# Varying an antibody against a Mitsuokella GGDEF domain-containing protein

The target, a GGDEF domain-containing protein from Mitsuokella: MTRLANVKGLLFLLAQYLDEYRFGHRNFVAVFIRIRAIDRLLRRYGEEACNELLGCIADEIRRIVGPVGASGRFDRNQFLVFSQYTSQEEVRDLGQRLRTGIEAIHSFGQRSCTLFVEMHMAYPQDQSDFYEDIIAALLDRWKKKS

The starting antibody Fv: VH: QVQLQESGPGLVKPSETLSLTCTVSGFSIDSFFWHWVRQAPGKGLEWLGVITLFDKTIYNTPFTSRLTISVDTSKNQFSLKLSSVTAADTAVYYCARGQNGKKQHWGQGTLVTVSS VL: EIVLTQSPDFQSVTPKEKVTITCRASQSVPSALHWYQQKPDQSPKLLIKHASTLESGIPSRFSGSGSGTDFTLTINSLEAEDAATYYCQQGLELPPTFGQGTKLEIK

A model of the two together, with the target as the first chain:
């Protein structure tokens, strides 16, 4: 129900971002987003009832990232964003906009919700990195904070 | 010092389920991407699938109905089950830790023969 | 699915000569093309990643070039231990796919 890339699409896009970084010298950031409330709401109301919420989140992520960035859903409560940048201020602004935009969603259908965004960022460390290196770095940070 | 080792029966009868286990030492299995690849005798490499964190699996299209990849974190192992095998499934099966930026790690491979 | 076609399938080569192996992708894979070496009874070994980046520990006589759909692995001054089968692999999309292999033998 989301209009975001799935896992295969995310990896495809990440491979392209790594190619641009490696040979085009274009810096990018990978932003991992987890919204634990989605798991709770899915258990309480079921998938059909939560489809509107997932769509709202997807639409907000796509609006903030825009046509030049990439976004996808890695798993039920996890989203991934790729964006090229020219300054760290742009990266901080992107993260703040994602957090603010998603956390401003307070309802879906006739139901209220409170969303809290957990966010981690990773950058390519080496010109020779594979997309698995980027994903592993993001997920490793997530595990250490759990 | 990361090591991967495939284990399981070397002979499987047609129509039965091929079952293999990859034991990982020197590294925790719950942090990375874990792949199965096979190679029929005298043939090239064929990617079967991957298991990622949170038990998310992605299978090569021809195998989606027959292949299951799973992980047992308590034993630091991941497994392959391929159902309804035929002679065409005779191959050396490799497990691998994916394209980690430091080093790939592959098991030594194990031959599984499907024969009556 | 992205199909990779290697050329030649087999080559018998004199030591110290230059060897060129090609890989053609059925659709563009920018630089997401990798080369593996596989010796008899061994698992594959990564040689070249991202079309042209030499993996750590691989001798400098190996090099890779190309982008998009046409890629080349070169061995400059072949040595006896280079007798093996060589595979290209695309890492752009799942499923990752391999070329059919090029077997090199020493004369």
């Amino acid at each position: 129900m989301t209009r975001l890339a799935n896992v295969k699409g995310l990896l495809f896009l990440l491979a392209q971002y790594l190619d641009e970084y490696r040979f085009g010298h274009r810096n990018f950031v990978a932003v991992f987003i987890r919204i634990r409330a989605i798991d709770r709401l899915l258990r309480r109301y079921g998938e059909e009832a939560c489809n509107e919420l997932l769509g709202c989140i997807a639409d907000e992520i796509r609006r903030i990232v825009g046509p030049v960035g990439a976004s996808g859903r890695f798993d039920r409560n996890q989203f991934l964003v790729f964006s090229q940048y020219t300054s760290q201020e742009e990266v901080r602004d992107l993260g703040q906009r994602l957090r603010t935009g998603i956390e401003a969603i307070h309802s879906f259908g006739q139901r209220s919700c409170t969303l809290f965004v957990e966010m981690h960022m990773a950058y390519p460390q080496d010109q020779s990195d594979f997309y698995e290196d980027i994903i592993a770095a993001l997920l490793d940070r997530w595990k250490k904070k759990s | 010092q990361v090591q991967l080792q495939e284990s399981g029966p070397g002979l499987v009868k047609p129509s039965e389920t091929l079952s293999l286990t990859c034991t990982v030492s020197g590294f925790s299995i719950d942090s990375f991407f874990w792949h199965w690849v096979r190679q029929a005798p005298g043939k090239g490499l064929e990617w079967l699938g991957v298991i990622t964190l949170f038990d998310k699996t992605i299978y090569n299209t021809p195998f989606t109905s027959r292949l299951t990849i799973s992980v047992d974190t308590s034993k630091n192992q991941f497994s392959l089950k391929l159902s309804s095998v035929t002679a065409a499934d005779t191959a050396v099966y490799y497990c691998a830790r994916g394209q980690n930026g430091k080093k790939q790690h592959w098991g030594q491979g194990t031959l599984v023969t499907v024969s009556s | 699915e992205i199909v990779l076609t290697q050329s030649p399938d087999f080559q018998s080569v004199t030591p110290k000569e230059k060897v060129t192996i090609t890989c053609r992708a059925s659709q563009s894979v920018p630089s997401a093309l990798h080369w593996y070496q596989q010796k008899p009874d061994q698992s594959p070994k990564l040689l070249i990643k991202h079309a042209s980046t030499l993996e750590s520990g691989i001798p400098s006589r190996f090099s890779g070039s190309g982008s998009g759909t046409d890629f080349t692995l070169t061995i400059n001054s072949l040595e006896a231990e280079d007798a093996a089968t060589y595979y290209c692999q695309q890492g752009l999309e799942l499923p990752p796919t391999f070329g059919q292999g090029t077997k090199l033998e020493i004369k």

The site is mostly helical. One target stretch runs from V7 to F23, and another from the loop at Q127 through a helix to K143, with strand residues F74 and D75 alongside. Numbering is sequential along each chain, and antibody residues are labelled heavy or light.

Every structure and every effect on binding described here comes from computation rather than experiment. Each step mutates the template, the best design so far.

## Step 1: heavy S31 to T, heavy F33 to Y

Changing S to T at heavy position 31 and F to Y at heavy position 33 probably leaves the antibody binding much less tightly. In CDR-H1, S31 only grazes the target, while F33 rests against target E132 and I135. A hydroxyl may be hard to accommodate there, but the variant has no reliable pose to confirm this.

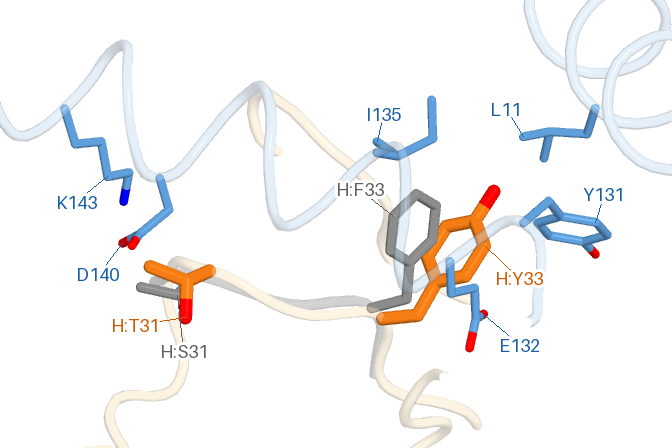
Heavy F33 to Y and S31 to T, overlaid on the template's pose near target L11, E132, I135 and D140, with old side chains gray, new ones orange and the target blue. Dashes in these pictures mark polar contacts in a single prediction; a bond that most other predictions lack is treated as absent in the text.

## Step 2: heavy L53 to W, light H50 to Y

L to W at heavy position 53, with H to Y at light position 50, is likely very detrimental to binding. Heavy L53 contacts target L139 and K143. Light H50, in CDR-L2, hydrogen-bonds to target R22 and the backbone of S128 and D129. Larger rings could crowd either patch, though the variant cannot be placed with confidence.

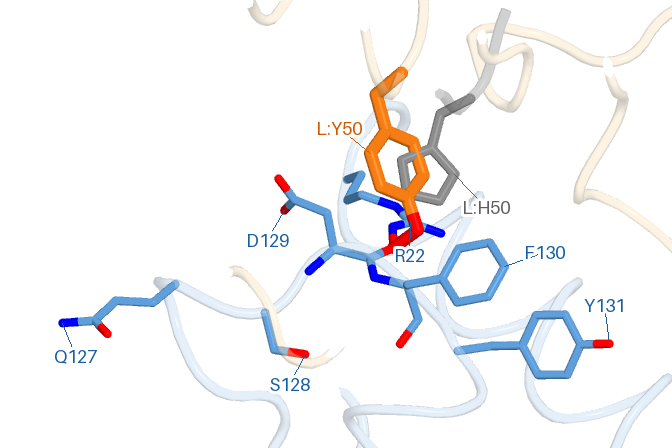
Light H50 to Y beside target R22, S128, D129 and F130.

## Step 3: heavy F33 to G, heavy L53 to E

Following F to G at heavy position 33 and L to E at heavy position 53, the complex shows severely impaired predicted binding. No dependable pose emerges. Glycine removes the ring that covers target I135, a plausible cost, while glutamate puts a charge beside target L139.

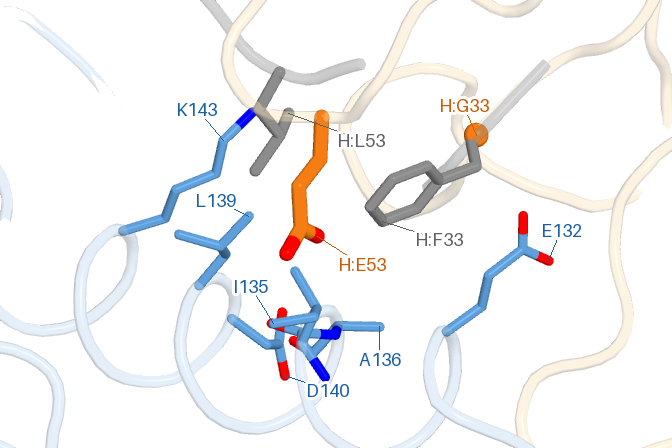
Heavy L53 to E and F33 to G, overlaid on the template's pose near target E132, I135, L139 and K143.

## Step 4: heavy L53 to D, heavy N100 to G

L to D at heavy position 53, with N to G at heavy position 100, seems to help predicted binding. In CDR-H2, D53 keeps the contact with target L139 but no longer packs against K143. Position 100, in CDR-H3, only brushes the target before and after.

Elsewhere, heavy F32, F33 and F54 gain contacts with target D133, L11 and V7, respectively. Heavy D30 loses its salt bridge to target K143, and heavy F54 leaves target Q78. Smaller side chains may let the aromatic rings settle better, but neither mutation can be credited alone. Both enter the template.

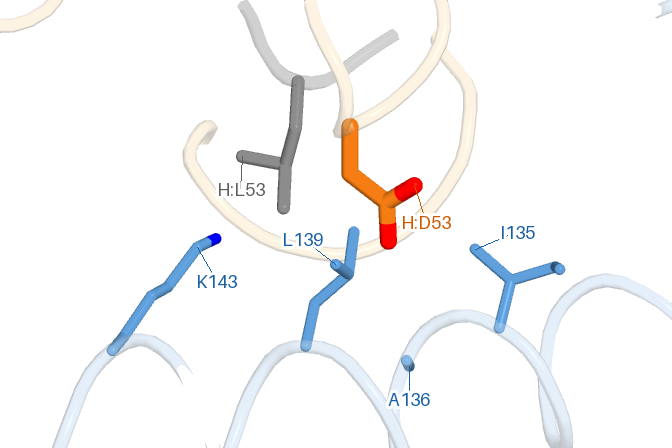
Heavy L53 to D beside target I135, A136, L139 and K143.

## Step 5: heavy G100 to S, light S31 to K

G to S at heavy position 100, with S to K at light position 31, is predicted to be strongly unfavorable. Light S31, in CDR-L1, hydrogen-bonds to target D19 through backbone and side chain. Lysine retains the contact with target F23 but loses those bonds, despite its complementary charge. That loss may explain the result, although heavy S100, scarcely in contact, could also alter its loop.

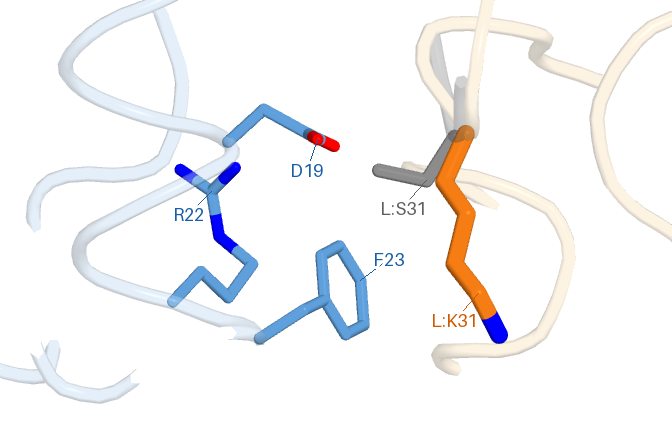
Light S31 to K beside target D19, R22 and F23.

## Step 6: heavy F54 to G, heavy Q99 to K

Against the template, F to G at heavy position 54 with Q to K at heavy position 99 likely loses heavily on binding. Heavy F54 occupies a hydrophobic patch of target V7, F74, I135 and L139, which glycine cannot fill. Heavy Q99 makes a backbone hydrogen bond to target E132, whose fate is unclear without a trustworthy pose.

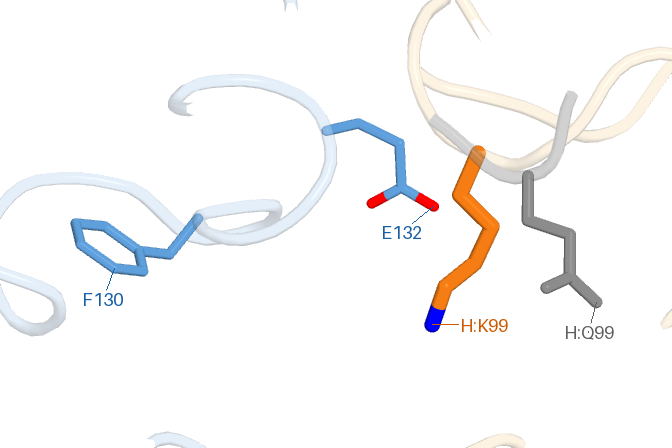
Heavy Q99 to K beside target F130 and E132.

## Step 7: light S31 to W, light P95 to Q

S to W at light position 31, with P to Q at light position 95, probably weakens binding greatly. Tryptophan lacks the small hydroxyl that bonds to target D19. Light P95 hardly reaches target K8, but may hold CDR-L3 in shape. Both explanations are tentative, as the variant's placement is uncertain.

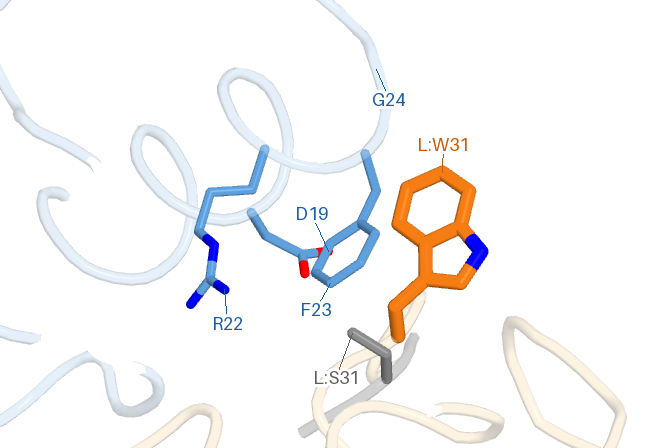
Light S31 to W beside target D19, R22 and F23.

## Step 8: heavy Q99 to I, light G91 to S

Q to I at heavy position 99, with G to S at light position 91, is likely highly detrimental. A branched isoleucine might disturb the backbone bond to target E132. Light G91 skims target A15 and Y131, perhaps with little room for a side chain. No reliable pose settles the matter.

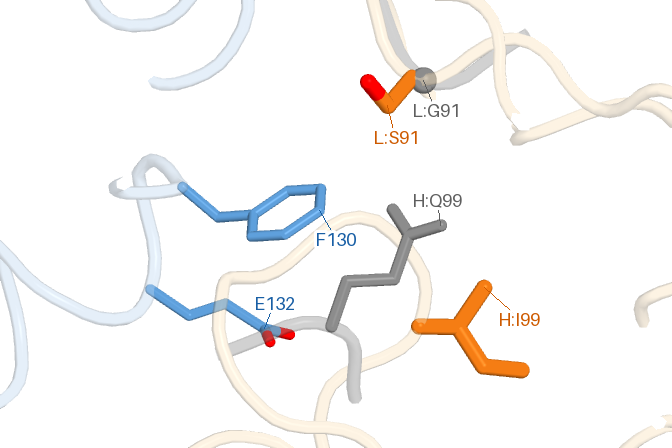
Heavy Q99 to I and light G91 to S, overlaid on the template's pose near target F130 and E132.

## Step 9: heavy F54 to L, light L92 to V

After F to L at heavy position 54 and L to V at light position 92, the modelled complex shows impaired binding. Heavy L54 still meets target F74 and L139 but loses V7 and I135, while light V92 keeps target F12. Other contacts with target L11, K8 and F130 are lost, and the gains, including a salt bridge from light K49 to target D129, do not compensate. Leucine appears too small for the hydrophobic patch, though valine may share the cost.

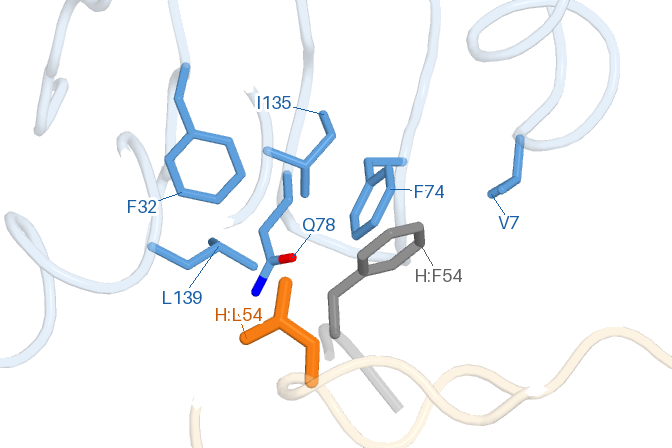
Heavy F54 to L beside target V7, F74, I135 and L139.

## Step 10: heavy F32 to N, heavy Q99 to L

F to N at heavy position 32, with Q to L at heavy position 99, is computed to be very unfavorable. Heavy F32 lies across target E132, D133 and A136, a surface asparagine would cover less fully. Leucine also removes a polar group near target E132. The resulting pose is too uncertain to separate these effects.

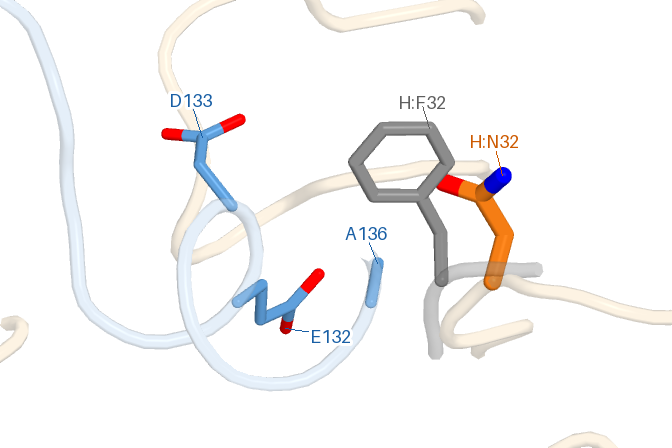
Heavy F32 to N beside target E132, D133 and A136.

## Step 11: heavy Q99 to V, heavy G101 to N

Q to V at heavy position 99, with G to N at heavy position 101, likely loses to the template by a wide margin. Heavy G101 has no persistent target contact in the template, and the variant has no clear pose, so contacts explain little. CDR-H3 may lose the shape that supports its bond to target E132.

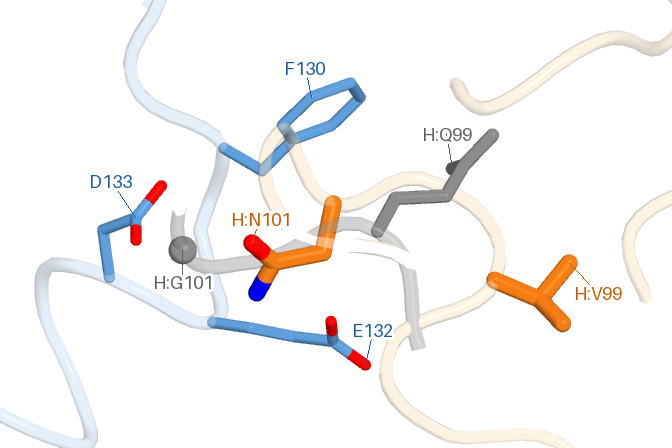
Heavy Q99 to V and G101 to N, overlaid on the template's pose near target F130, E132 and D133.

## Step 12: heavy F32 to Y, light A32 to L

F to Y at heavy position 32, with A to L at light position 32, probably leaves the antibody binding more tightly. Tyrosine preserves the ring's contacts and adds a hydrogen bond to target D133. Leucine reaches target A15 and D19, where alanine made no lasting contact.

Light L92 also gains target Q16, while light H50 loses its bond to the target S128 backbone and light L94 eases off target K8. Either mutation may contribute, and both join the template.

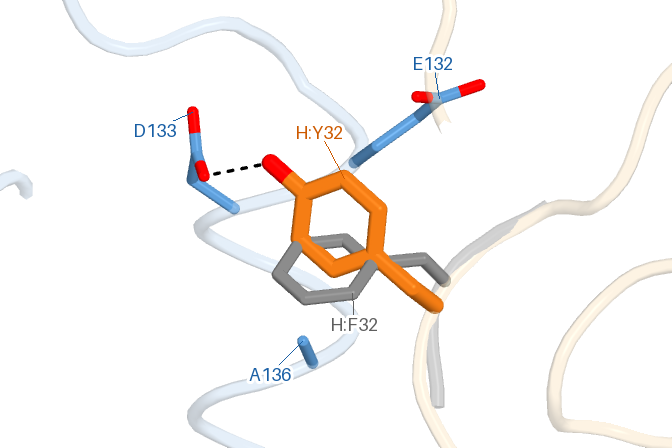
Heavy F32 to Y beside target E132, D133 and A136.

## Step 13: light S31 to D, light L94 to G

S to D at light position 31, with L to G at light position 94, is likely very harmful to binding. Aspartate would face the like charge of target D19. Light L94 only skirts target K8, L11 and Y131, but glycine could loosen CDR-L3. The variant lacks a convincing pose.

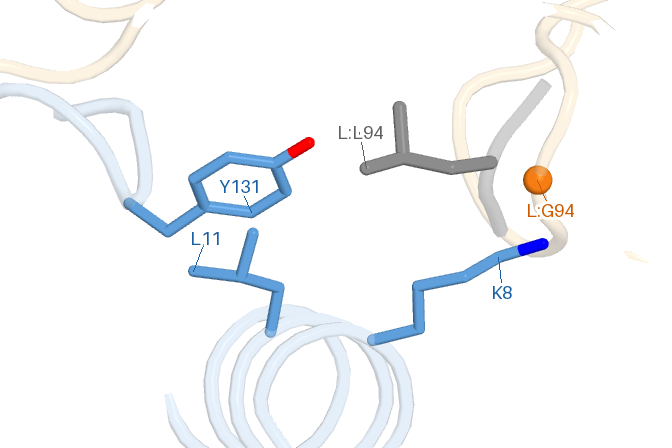
Light L94 to G, overlaid on the template's pose near target K8, L11 and Y131.

## Step 14: heavy G100 to E, light K49 to N

Following G to E at heavy position 100 and K to N at light position 49, predicted binding falls sharply. Light K49, a framework residue, lies against target S128 and F130. Both mutations make the antibody more negative near target D129, E132 and D133, so repulsion is plausible, although the pose is unresolved.

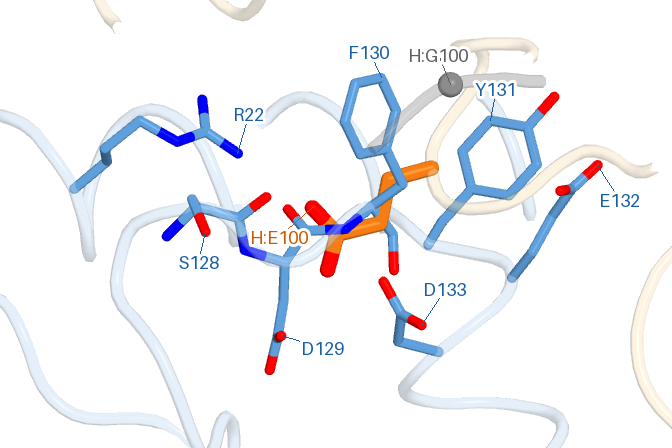
Heavy G100 to E beside target D129, F130, E132 and D133.

## Step 15: heavy K56 to D, light L92 to W

K to D at heavy position 56, with L to W at light position 92, is expected to be strongly unfavorable. Charge reversal would break the salt bridge from heavy K56 to target D75, and tryptophan may crowd target F12 and Q16. With no secure pose, both remain inferences, and the template stands.

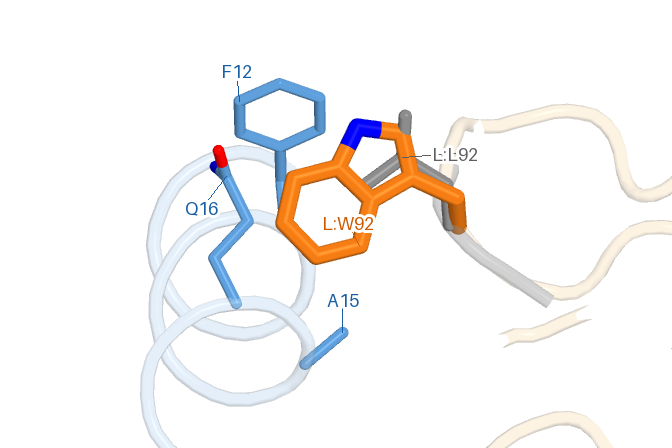
Light L92 to W beside target F12, A15 and Q16.

## Heavy Y32, D53 and G100 with light L32

The best design overall: VH: QVQLQESGPGLVKPSETLSLTCTVSGFSIDSYFWHWVRQAPGKGLEWLGVITDFDKTIYNTPFTSRLTISVDTSKNQFSLKLSSVTAADTAVYYCARGQGGKKQHWGQGTLVTVSS VL: EIVLTQSPDFQSVTPKEKVTITCRASQSVPSLLHWYQQKPDQSPKLLIKHASTLESGIPSRFSGSGSGTDFTLTINSLEAEDAATYYCQQGLELPPTFGQGTKLEIK

It combines the mutations of steps 4 and 12, has a confidently modelled interface, and is predicted to bind far better than the start.

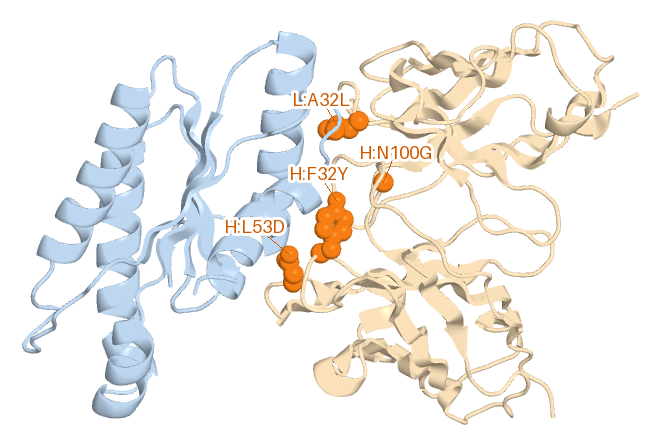
The final complex, with the target pale blue, the antibody pale orange and side chains that differ from the start as orange spheres.

## What this target wants

The predictions favor aromatic rings on the heavy chain: Y32 bonding to target D133, F33 against target L11 and I135, and F54 in the patch around target F74. They favor compact residues nearby, heavy D53 and G100 together. Polar support comes from heavy H35 and Q99 at target E132, and heavy K56 at target D75.

On the light chain, they favor a small S31 beside target D19, L32 and L92 along the helix from target F12 to D19, and K49 and H50 against target F130.

The changes to avoid appear to be removing the heavy-chain rings, replacing heavy Q99, putting bulk or charge at light position 31, and placing acids at heavy positions 56 or 100. Because the mutations come in pairs, each single-position preference remains an inference.